# Shaping a nanobody against a DUF2267 protein

The starting design is a nanobody that sits against the helices of a DUF2267 domain-containing protein from a Patescibacteria bacterium.

Target: MSTSGTPLEKIIDALELDQLPADEQEEIMSDIGALIFQSTMMNLMQVMDPETKEEFGKMVESDASEDEVSAFISSRVPNSDTIVQSTIDEMVDDILAVTGPVAA

Starting nanobody: EVQLLESGGGLVQPGGSLRLSCAASGRIFIIVDMAWFRQAPGKERELVSEITIDGSTNYADSVKGRFTISRDNSKNTLYLQMNSLKPEDTAVYYCNAIALDFDYFGEYWGQGTLVTVSS

The predicted pose of the binder on its target:
């Protein structure tokens, strides 16, 4: 079975996070999570029509739950699953490119 | 925090079928990857099958053609249809998810559901 593998495993390996103290690893994964969230939001909003984009922005600003945001995206953004997948794949590729030529 | 709860395990005869379910709940923005793993007594946990958010699948060789993974993204639920079960499929089956909440990207595991294939 190939395990080369999940986006999470690729990030941990590329940044050597498993070698860090647990609190440092958690801080870095939190920073990465925030970046992935922001990139995903940006890419999803680019395909929304103006009314949907405005409605979405208000929802996020009003502290809507993650479930509410997820449901909005799945119902209102066609191909959202593909966009999410490609955003995460691009983020992993960017991390690998930065760590591969220089650090590895 | 994401919580995963498996169901559908049980005792079945060789050649039989079972369908496992895994419901994800909690604070979830997006579940990226979901997978089934299994651990037989005295063995290491092994990947059975995995599925991405956009539907791409992968299967361990030992289960190809017999097991089918699927997910319902609107319900954050993962399924495993297990057909033509064999005694070597006996194991605790675990649900696994890679999920993003608003500011954390992490891996989550369920408690497991026992599948026993015995004549």
């Amino acid at each position: 079975m190939s395990t080369s593998g999940t986006p999470l495993e690729k990030i941990i390996d590329a940044l050597e996070l498993d070698q860090l103290p647990a609190d440092e690893q958690e801080e870095i994964m939190s920073d990465i999570g925030a970046l992935i969230f922001q990139s995903t939001m940006m890419n999803l909003m680019q395909v929304m029509d103006p009314e949907t984009k405005e409605e979405f922005g208000k929802m996020v600003e009003s502290d809507a739950s993650e479930d509410e945001v997820s449901a909005f995206i799945s119902s209102r953004v066609p191909n959202s699953d593909t966009i999410v997948q490609s955003t995460i794949d691009e983020m992993v590729d960017d991390i690998l490119a930065v760590t591969g030529p220089v650090a590895a | 925090e994401v919580q995963l709860l498996e169901s559908g395990g049980g005792l079945v005869q060789p050649g039989g079928s079972l369908r496992l379910s895994c419901a994800a709940s909690g604070r979830i923005f997006i579940i990226v990857d979901m997978a089934w793993f299994r651990q037989a007594p005295g063995k290491e946990r092994e990947l059975v099958s995995e599925i991405t958010i956009d539907g791409s699948t992968n299967y361990a060789d030992s289960v190809k053609g017999r097991f089918t993974i699927s997910r319902d993204n609107s319900k954050n639920t993962l399924y495993l249809q297990m057909n033509s079960l064999k005694p070597e499929d006996t194991a605790v089956y675990y649900c696994n998810a890679i999920a993003l909440d608003f500011d954390y990207f992490g891996e989550y595991w369920g408690q497991g559901t026992l599948v026993t294939v015995s004549s």

Numbering runs sequentially along each chain, not by an antibody scheme. In CDR1, F29 rests among target F37, M41, V69 and I73. CDR2 lies near target D81 and Q85, while CDR3 spreads from target L8 across M29 and I36 to E66.

Structures and outcomes alike are computed by a predictive model, not measured in an assay. Each trial mutates the nanobody and is compared with the reference, the best design so far.

## Trial 1: I98T + D101V

In CDR3, I98 packs against target T6 and L8, and D101 lies against the like-charged target E66. Predicted binding is reduced, and the reference stays. The variant has no reliable pose. Threonine may offer L8 too little nonpolar surface, but either mutation could be responsible.

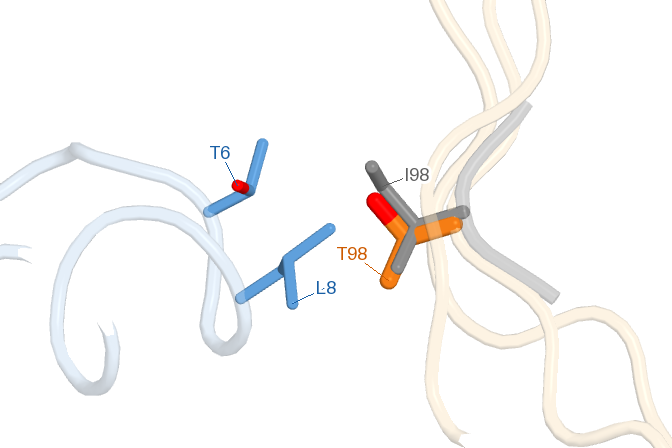
I98T beside target T6 and L8, with the old side chain gray, the new one orange and target residues blue. Throughout, dashed lines are the polar contacts of just the one model drawn; the text counts only contacts that most of the models share.

## Trial 2: F102H + Y104S

Two CDR3 aromatics change: F102 contacts target F37, E66 and V69, and Y104 covers target E26, M29 and S30. The pair is predicted to be severely damaging and is dropped. The model cannot place the variant confidently. Histidine is more polar and serine much smaller, so lost packing is a plausible cause.

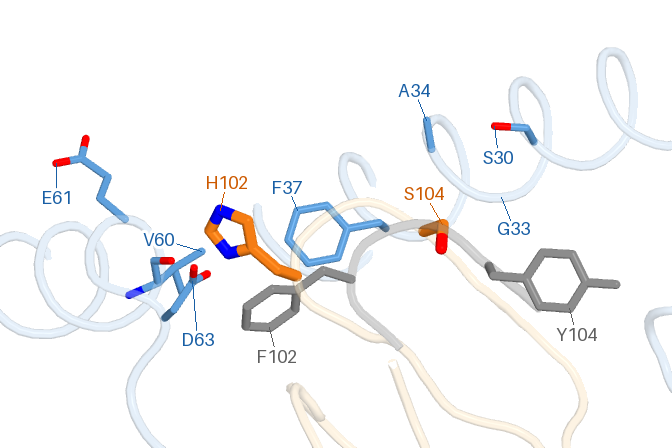
F102H + Y104S near target S30, G33, A34 and F37.

## Trial 3: G26N + F29Y

In CDR1, G26 grazes target D67, while F29 nestles among target F37, T40, M41, E66, V69 and I73. The result is a large predicted loss, leaving the reference in place. No dependable pose emerges. Tyrosine's hydroxyl may fit poorly in this largely nonpolar pocket, or the loop may need glycine's flexibility.

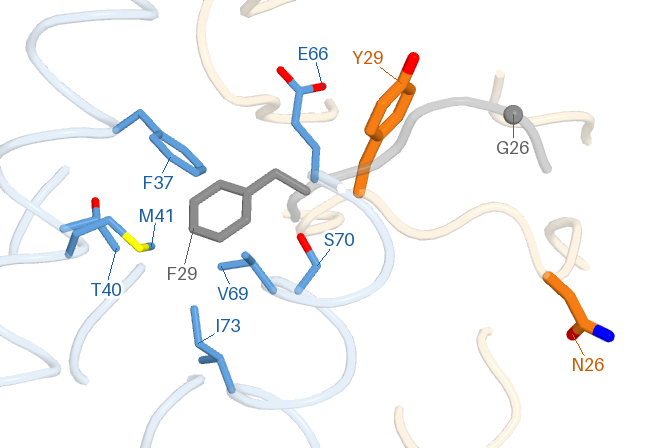
G26N + F29Y with target F37, M41, V69 and I73.

## Trial 4: I98R + F102M

These mutations replace I98, which touches target T6 and L8, and F102, which leans on target F37, E66 and V69. The variant is inferior by the score and is set aside. Its pose is uncertain. Both unsuccessful variants at position 98 add polarity beside L8, although each carries a second mutation.

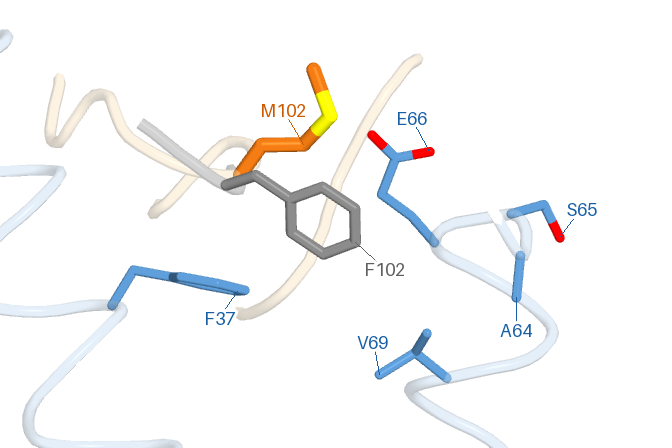
F102M near target F37, E66 and V69.

## Trial 5: I30R + I53L

I30 in CDR1 touches only target V84, and I53 in CDR2 contacts target D81, V84 and Q85. Predicted binding is improved, and this design becomes the reference.

R30 keeps the V84 contact while adding hydrogen bonds to target S70, S74 and S80 and a salt bridge to D81. L53 retains D81 and V84 but leaves Q85. Elsewhere, F29 gains packing on target S70, and F105 on target I88. Arginine's long stem and charged tip seem well matched to a nonpolar spot bordered by polar groups, though leucine's share is not isolated.

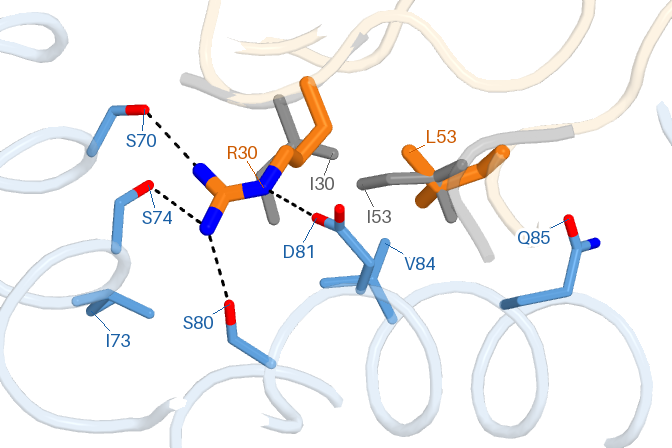
I30R + I53L among target S70, S74, S80, D81 and V84.

## Trial 6: F29M + Y104L

F29 occupies the pocket around target F37, M41 and V69, and Y104 lies over target E26, M29 and S30. The variant is expected to be a much weaker binder and is discarded. It cannot be placed with confidence. Both replacements are hydrophobic, which suggests that at least one site also needs the size or shape of a ring.

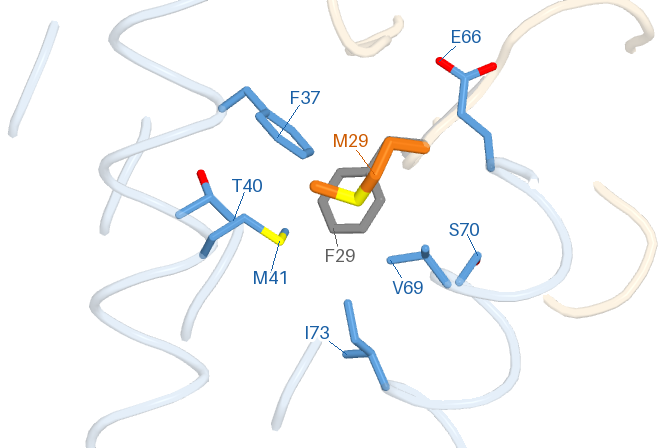
F29M among target F37, T40, M41, V69 and I73.

## Trial 7: D103Y

D103 in CDR3 hydrogen-bonds to target S30 through its own backbone. The mutation is predicted to be tolerated, without a gain, so the reference stands. Y103 keeps that bond, while nanobody E107 loses contact with target L8. A backbone interaction can survive a very different side chain, which probably explains the tolerance.

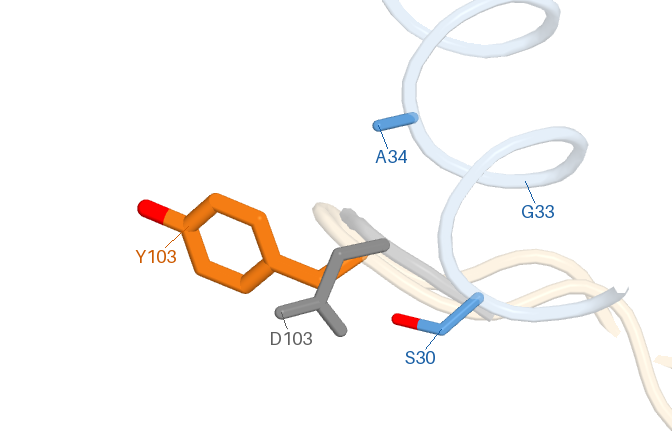
D103Y beside target S30, G33 and A34.

## Trial 8: R27K + L100F

R27 in CDR1 forms a salt bridge with target E66, and L100 in CDR3 fits against target G33 and I36. The pair brings a predicted loss and is not kept. K27 preserves the bridge. F100 reaches target I36, F37, V84 and I88 but leaves G33, and nanobody F105 loses I88. The larger ring may crowd its neighbor, so a wider reach need not mean a better fit.

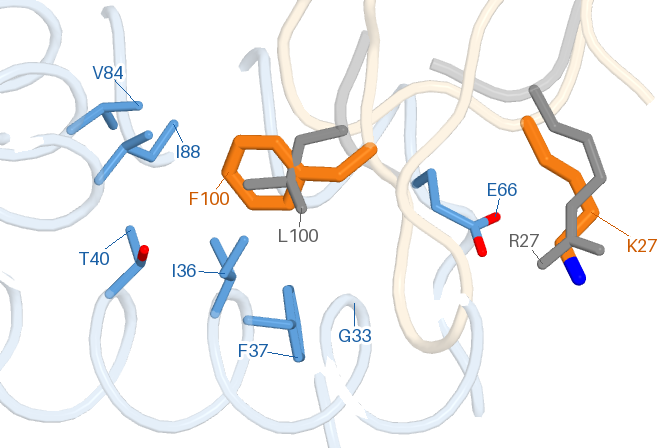
R27K + L100F with target G33, I36, F37, E66, V84 and I88.

## Trial 9: D33S + D101Y

D33 in CDR1 only brushes target T6 and P7, while D101 sits close to target E66. Predicted binding is sharply reduced, and neither mutation is retained. S33 has no steady contact, Y101 packs on E66, and nanobody Y104 loses target E26, M29 and S30. A shift in CDR3 may outweigh any relief of charge repulsion, but which mutation would cause it is unclear.

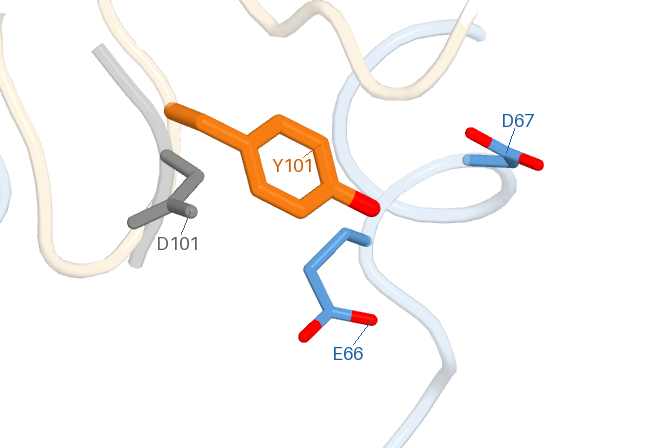
D101Y beside target E66 and D67.

## Trial 10: D54S

D54 in CDR2 makes only marginal contact with target Q85. Predicted binding is essentially unchanged, and the reference keeps its aspartate. S54 packs on Q85, but so small a side chain probably buries too little surface to matter.

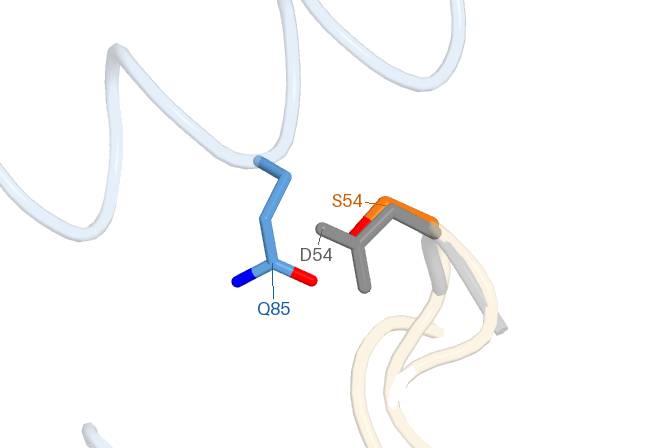
D54S beside target Q85.

## Trial 11: D101T + F102R

D101 faces the like charge of target E66, and F102 packs on target F37, E66 and V69. Together the mutations are predicted to be advantageous, and both enter the reference.

T101 lightly touches target G33, F37 and E66. R102 gives up V69 but keeps F37, E66 and its backbone hydrogen bond to E66. It adds a salt bridge to target D63 and a hydrogen bond to the backbone of target A64. Nanobody F105 gains a backbone bond with target M29, while E107 loses target L8. Removing a negative charge and adding a positive one likely suits this acidic patch. Charge removal is no guarantee, since the D101V and D101Y pairs both score lower.

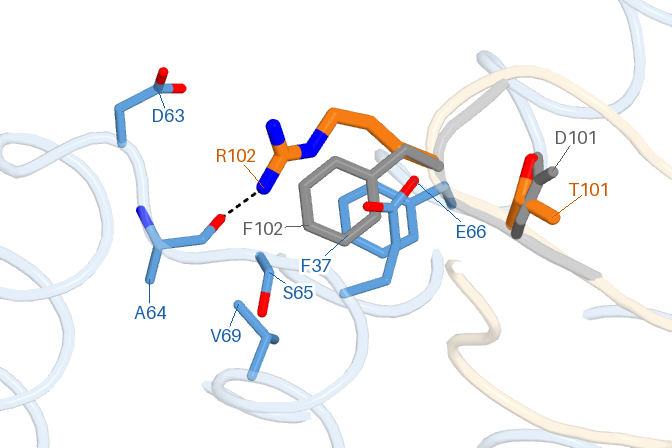
D101T + F102R near target F37, D63, A64 and E66.

## Trial 12: I98P

Here I98, which packs on target T6 and L8, changes alone. The mutation is predicted to be highly damaging and is rejected. No trustworthy pose results. Proline may distort the base of CDR3 as well as remove packing. Together with the threonine and arginine variants, this argues for keeping isoleucine.

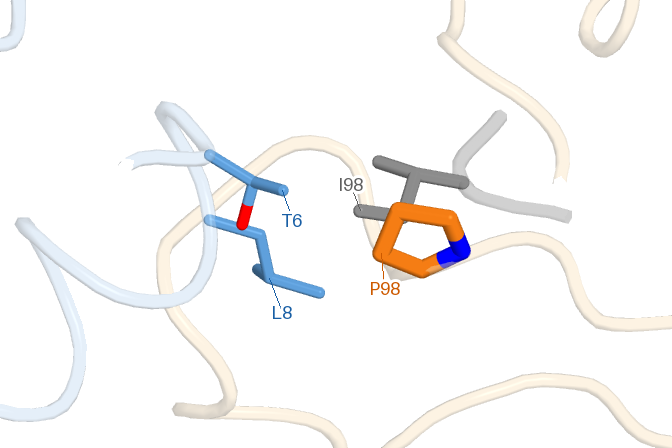
I98P laid onto the earlier design's pose, beside target T6 and L8.

## Trial 13: D54V

In the current reference, D54 has no steady target contact. The valine variant is superior by the score and becomes the reference. V54 packs on target Q85, and framework N73 regains a hydrogen bond to target D81, although F105 loses its backbone bond with target M29. Serine also reaches Q85, in an earlier reference, so the gain may reflect valine's larger nonpolar surface.

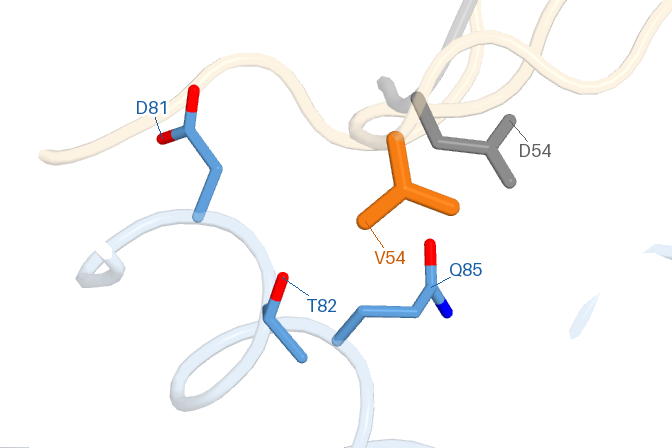
D54V near target D81, T82 and Q85.

## Trial 14: R30M + G106K

R30 bonds to target S70, S74, S80 and D81, while G106 in CDR3 skims target L8. A large predicted loss follows, so the reference is retained. M30 keeps only the packing on target V84, and K106 still just grazes L8. Nanobody F29, L100 and Y104 lose target V84, G33 and E26, respectively. The missing polar network is a likely cause, though replacing glycine may also strain CDR3.

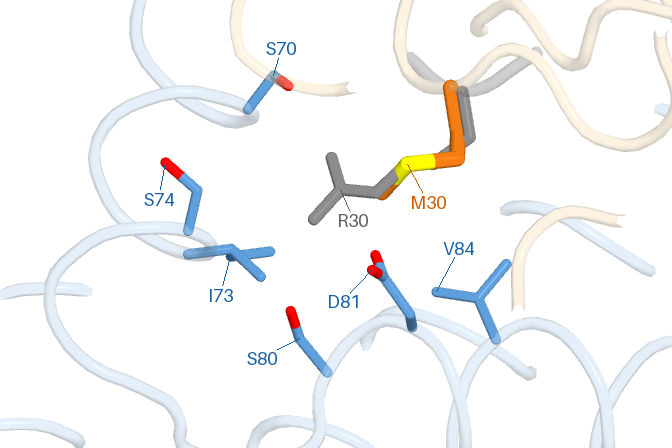
R30M among target S70, S74, S80, D81 and V84.

## Trial 15: R30P + R102K

R30 holds the target's serines and D81, and R102 contacts target F37, E66 and the A64 backbone. This variant is far inferior by the score and is dropped. P30 touches only target V84. K102 keeps F37 and the backbone bond to E66 but loses A64. Nanobody L100 gains target F37, yet F29 loses target T40 and its bond to S70, and D33 loses target T6. Proline may disturb CDR1, and lysine cannot reproduce arginine's spread of hydrogen bonds.

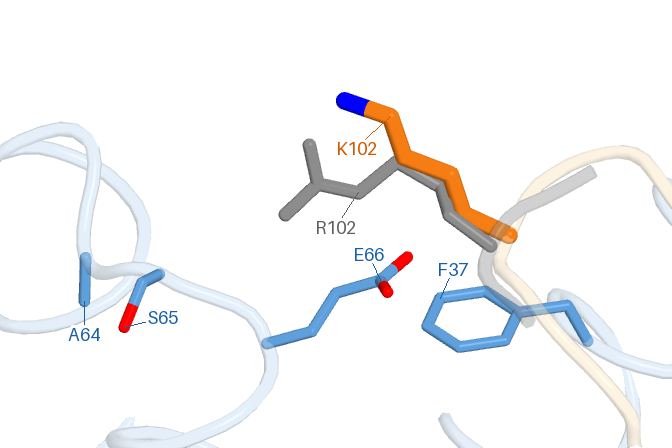
R102K near target F37, A64, S65 and E66.

## Trial 16: V32L + G106Q

V32 in CDR1 packs on target I88, and G106 lies at the edge of target L8. The variant is expected to be a weaker binder and is not adopted. The new residues make the same contacts, but nanobody L100 loses target G33, and Y104 loses target E26 and M29. Both variants that replace G106 loosen these two residues, hinting that CDR3 needs the glycine, though neither tests it alone.

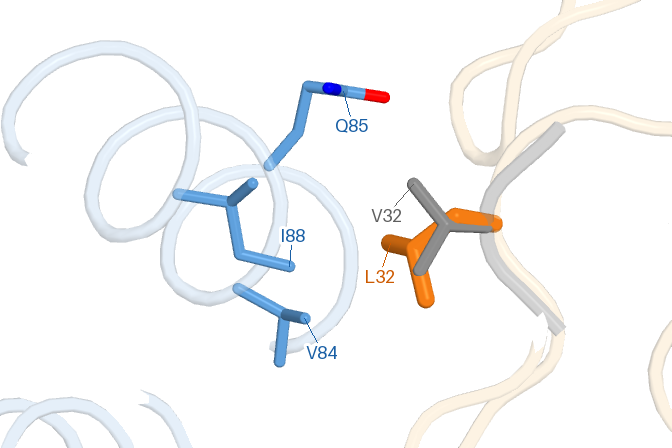
V32L near target V84, Q85 and I88.

## Trial 17: I31V

I31 in CDR1 makes no lasting contact with the target. Predicted binding stays about the same, as does the reference. V31 makes no steady contact either, so trimming this side chain probably leaves the interface undisturbed.

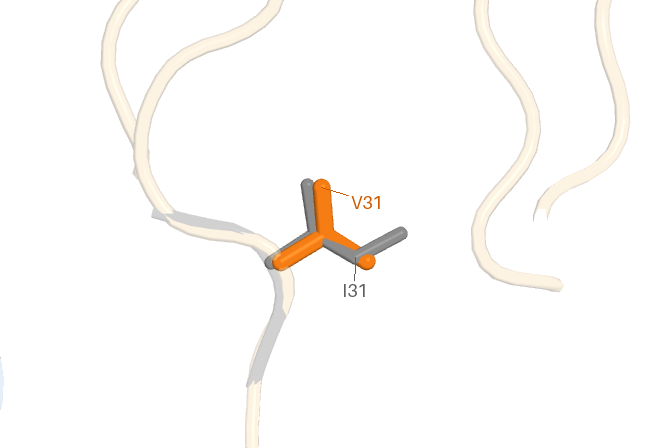
I31V, with no target residue close enough to be drawn.

## What this target wants from a binder

The best design is the one from trial 13, carrying I30R + I53L + D54V + D101T + F102R. Its modelled interface is confident, and it is expected to be a much stronger binder than the start.

Final nanobody: EVQLLESGGGLVQPGGSLRLSCAASGRIFRIVDMAWFRQAPGKERELVSEITLVGSTNYADSVKGRFTISRDNSKNTLYLQMNSLKPEDTAVYYCNAIALTRDYFGEYWGQGTLVTVSS

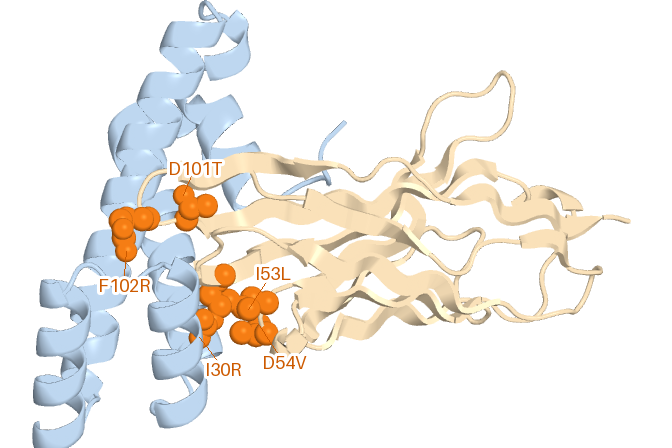
The final complex, with the target pale blue, the nanobody pale orange and the side chains that differ from the start as orange spheres.

The predictions favor a hydrophobic center: F29 in the pocket formed by target F37, M41 and V69, I98 against target L8, L100 against target G33 and I36, and Y104 and F105 around target M29. Aliphatic V32, L53 and V54 cover the target helix running from D81 to I88.

Around that center, they favor arginines near acidic groups: R30 at target D81 and the neighboring serines, and R27 and R102 by target E66, with a small neutral threonine at 101. The D63 salt bridge is absent from the final model, so it seems less dependable. Nanobody positions 31 and 103 tolerate the substitutions tried.

The predictions argue against proline at 98, losing R30, replacing F29, Y104 or G106, and enlarging L100. Apart from the proline, these warnings rest on paired mutations and remain inferences.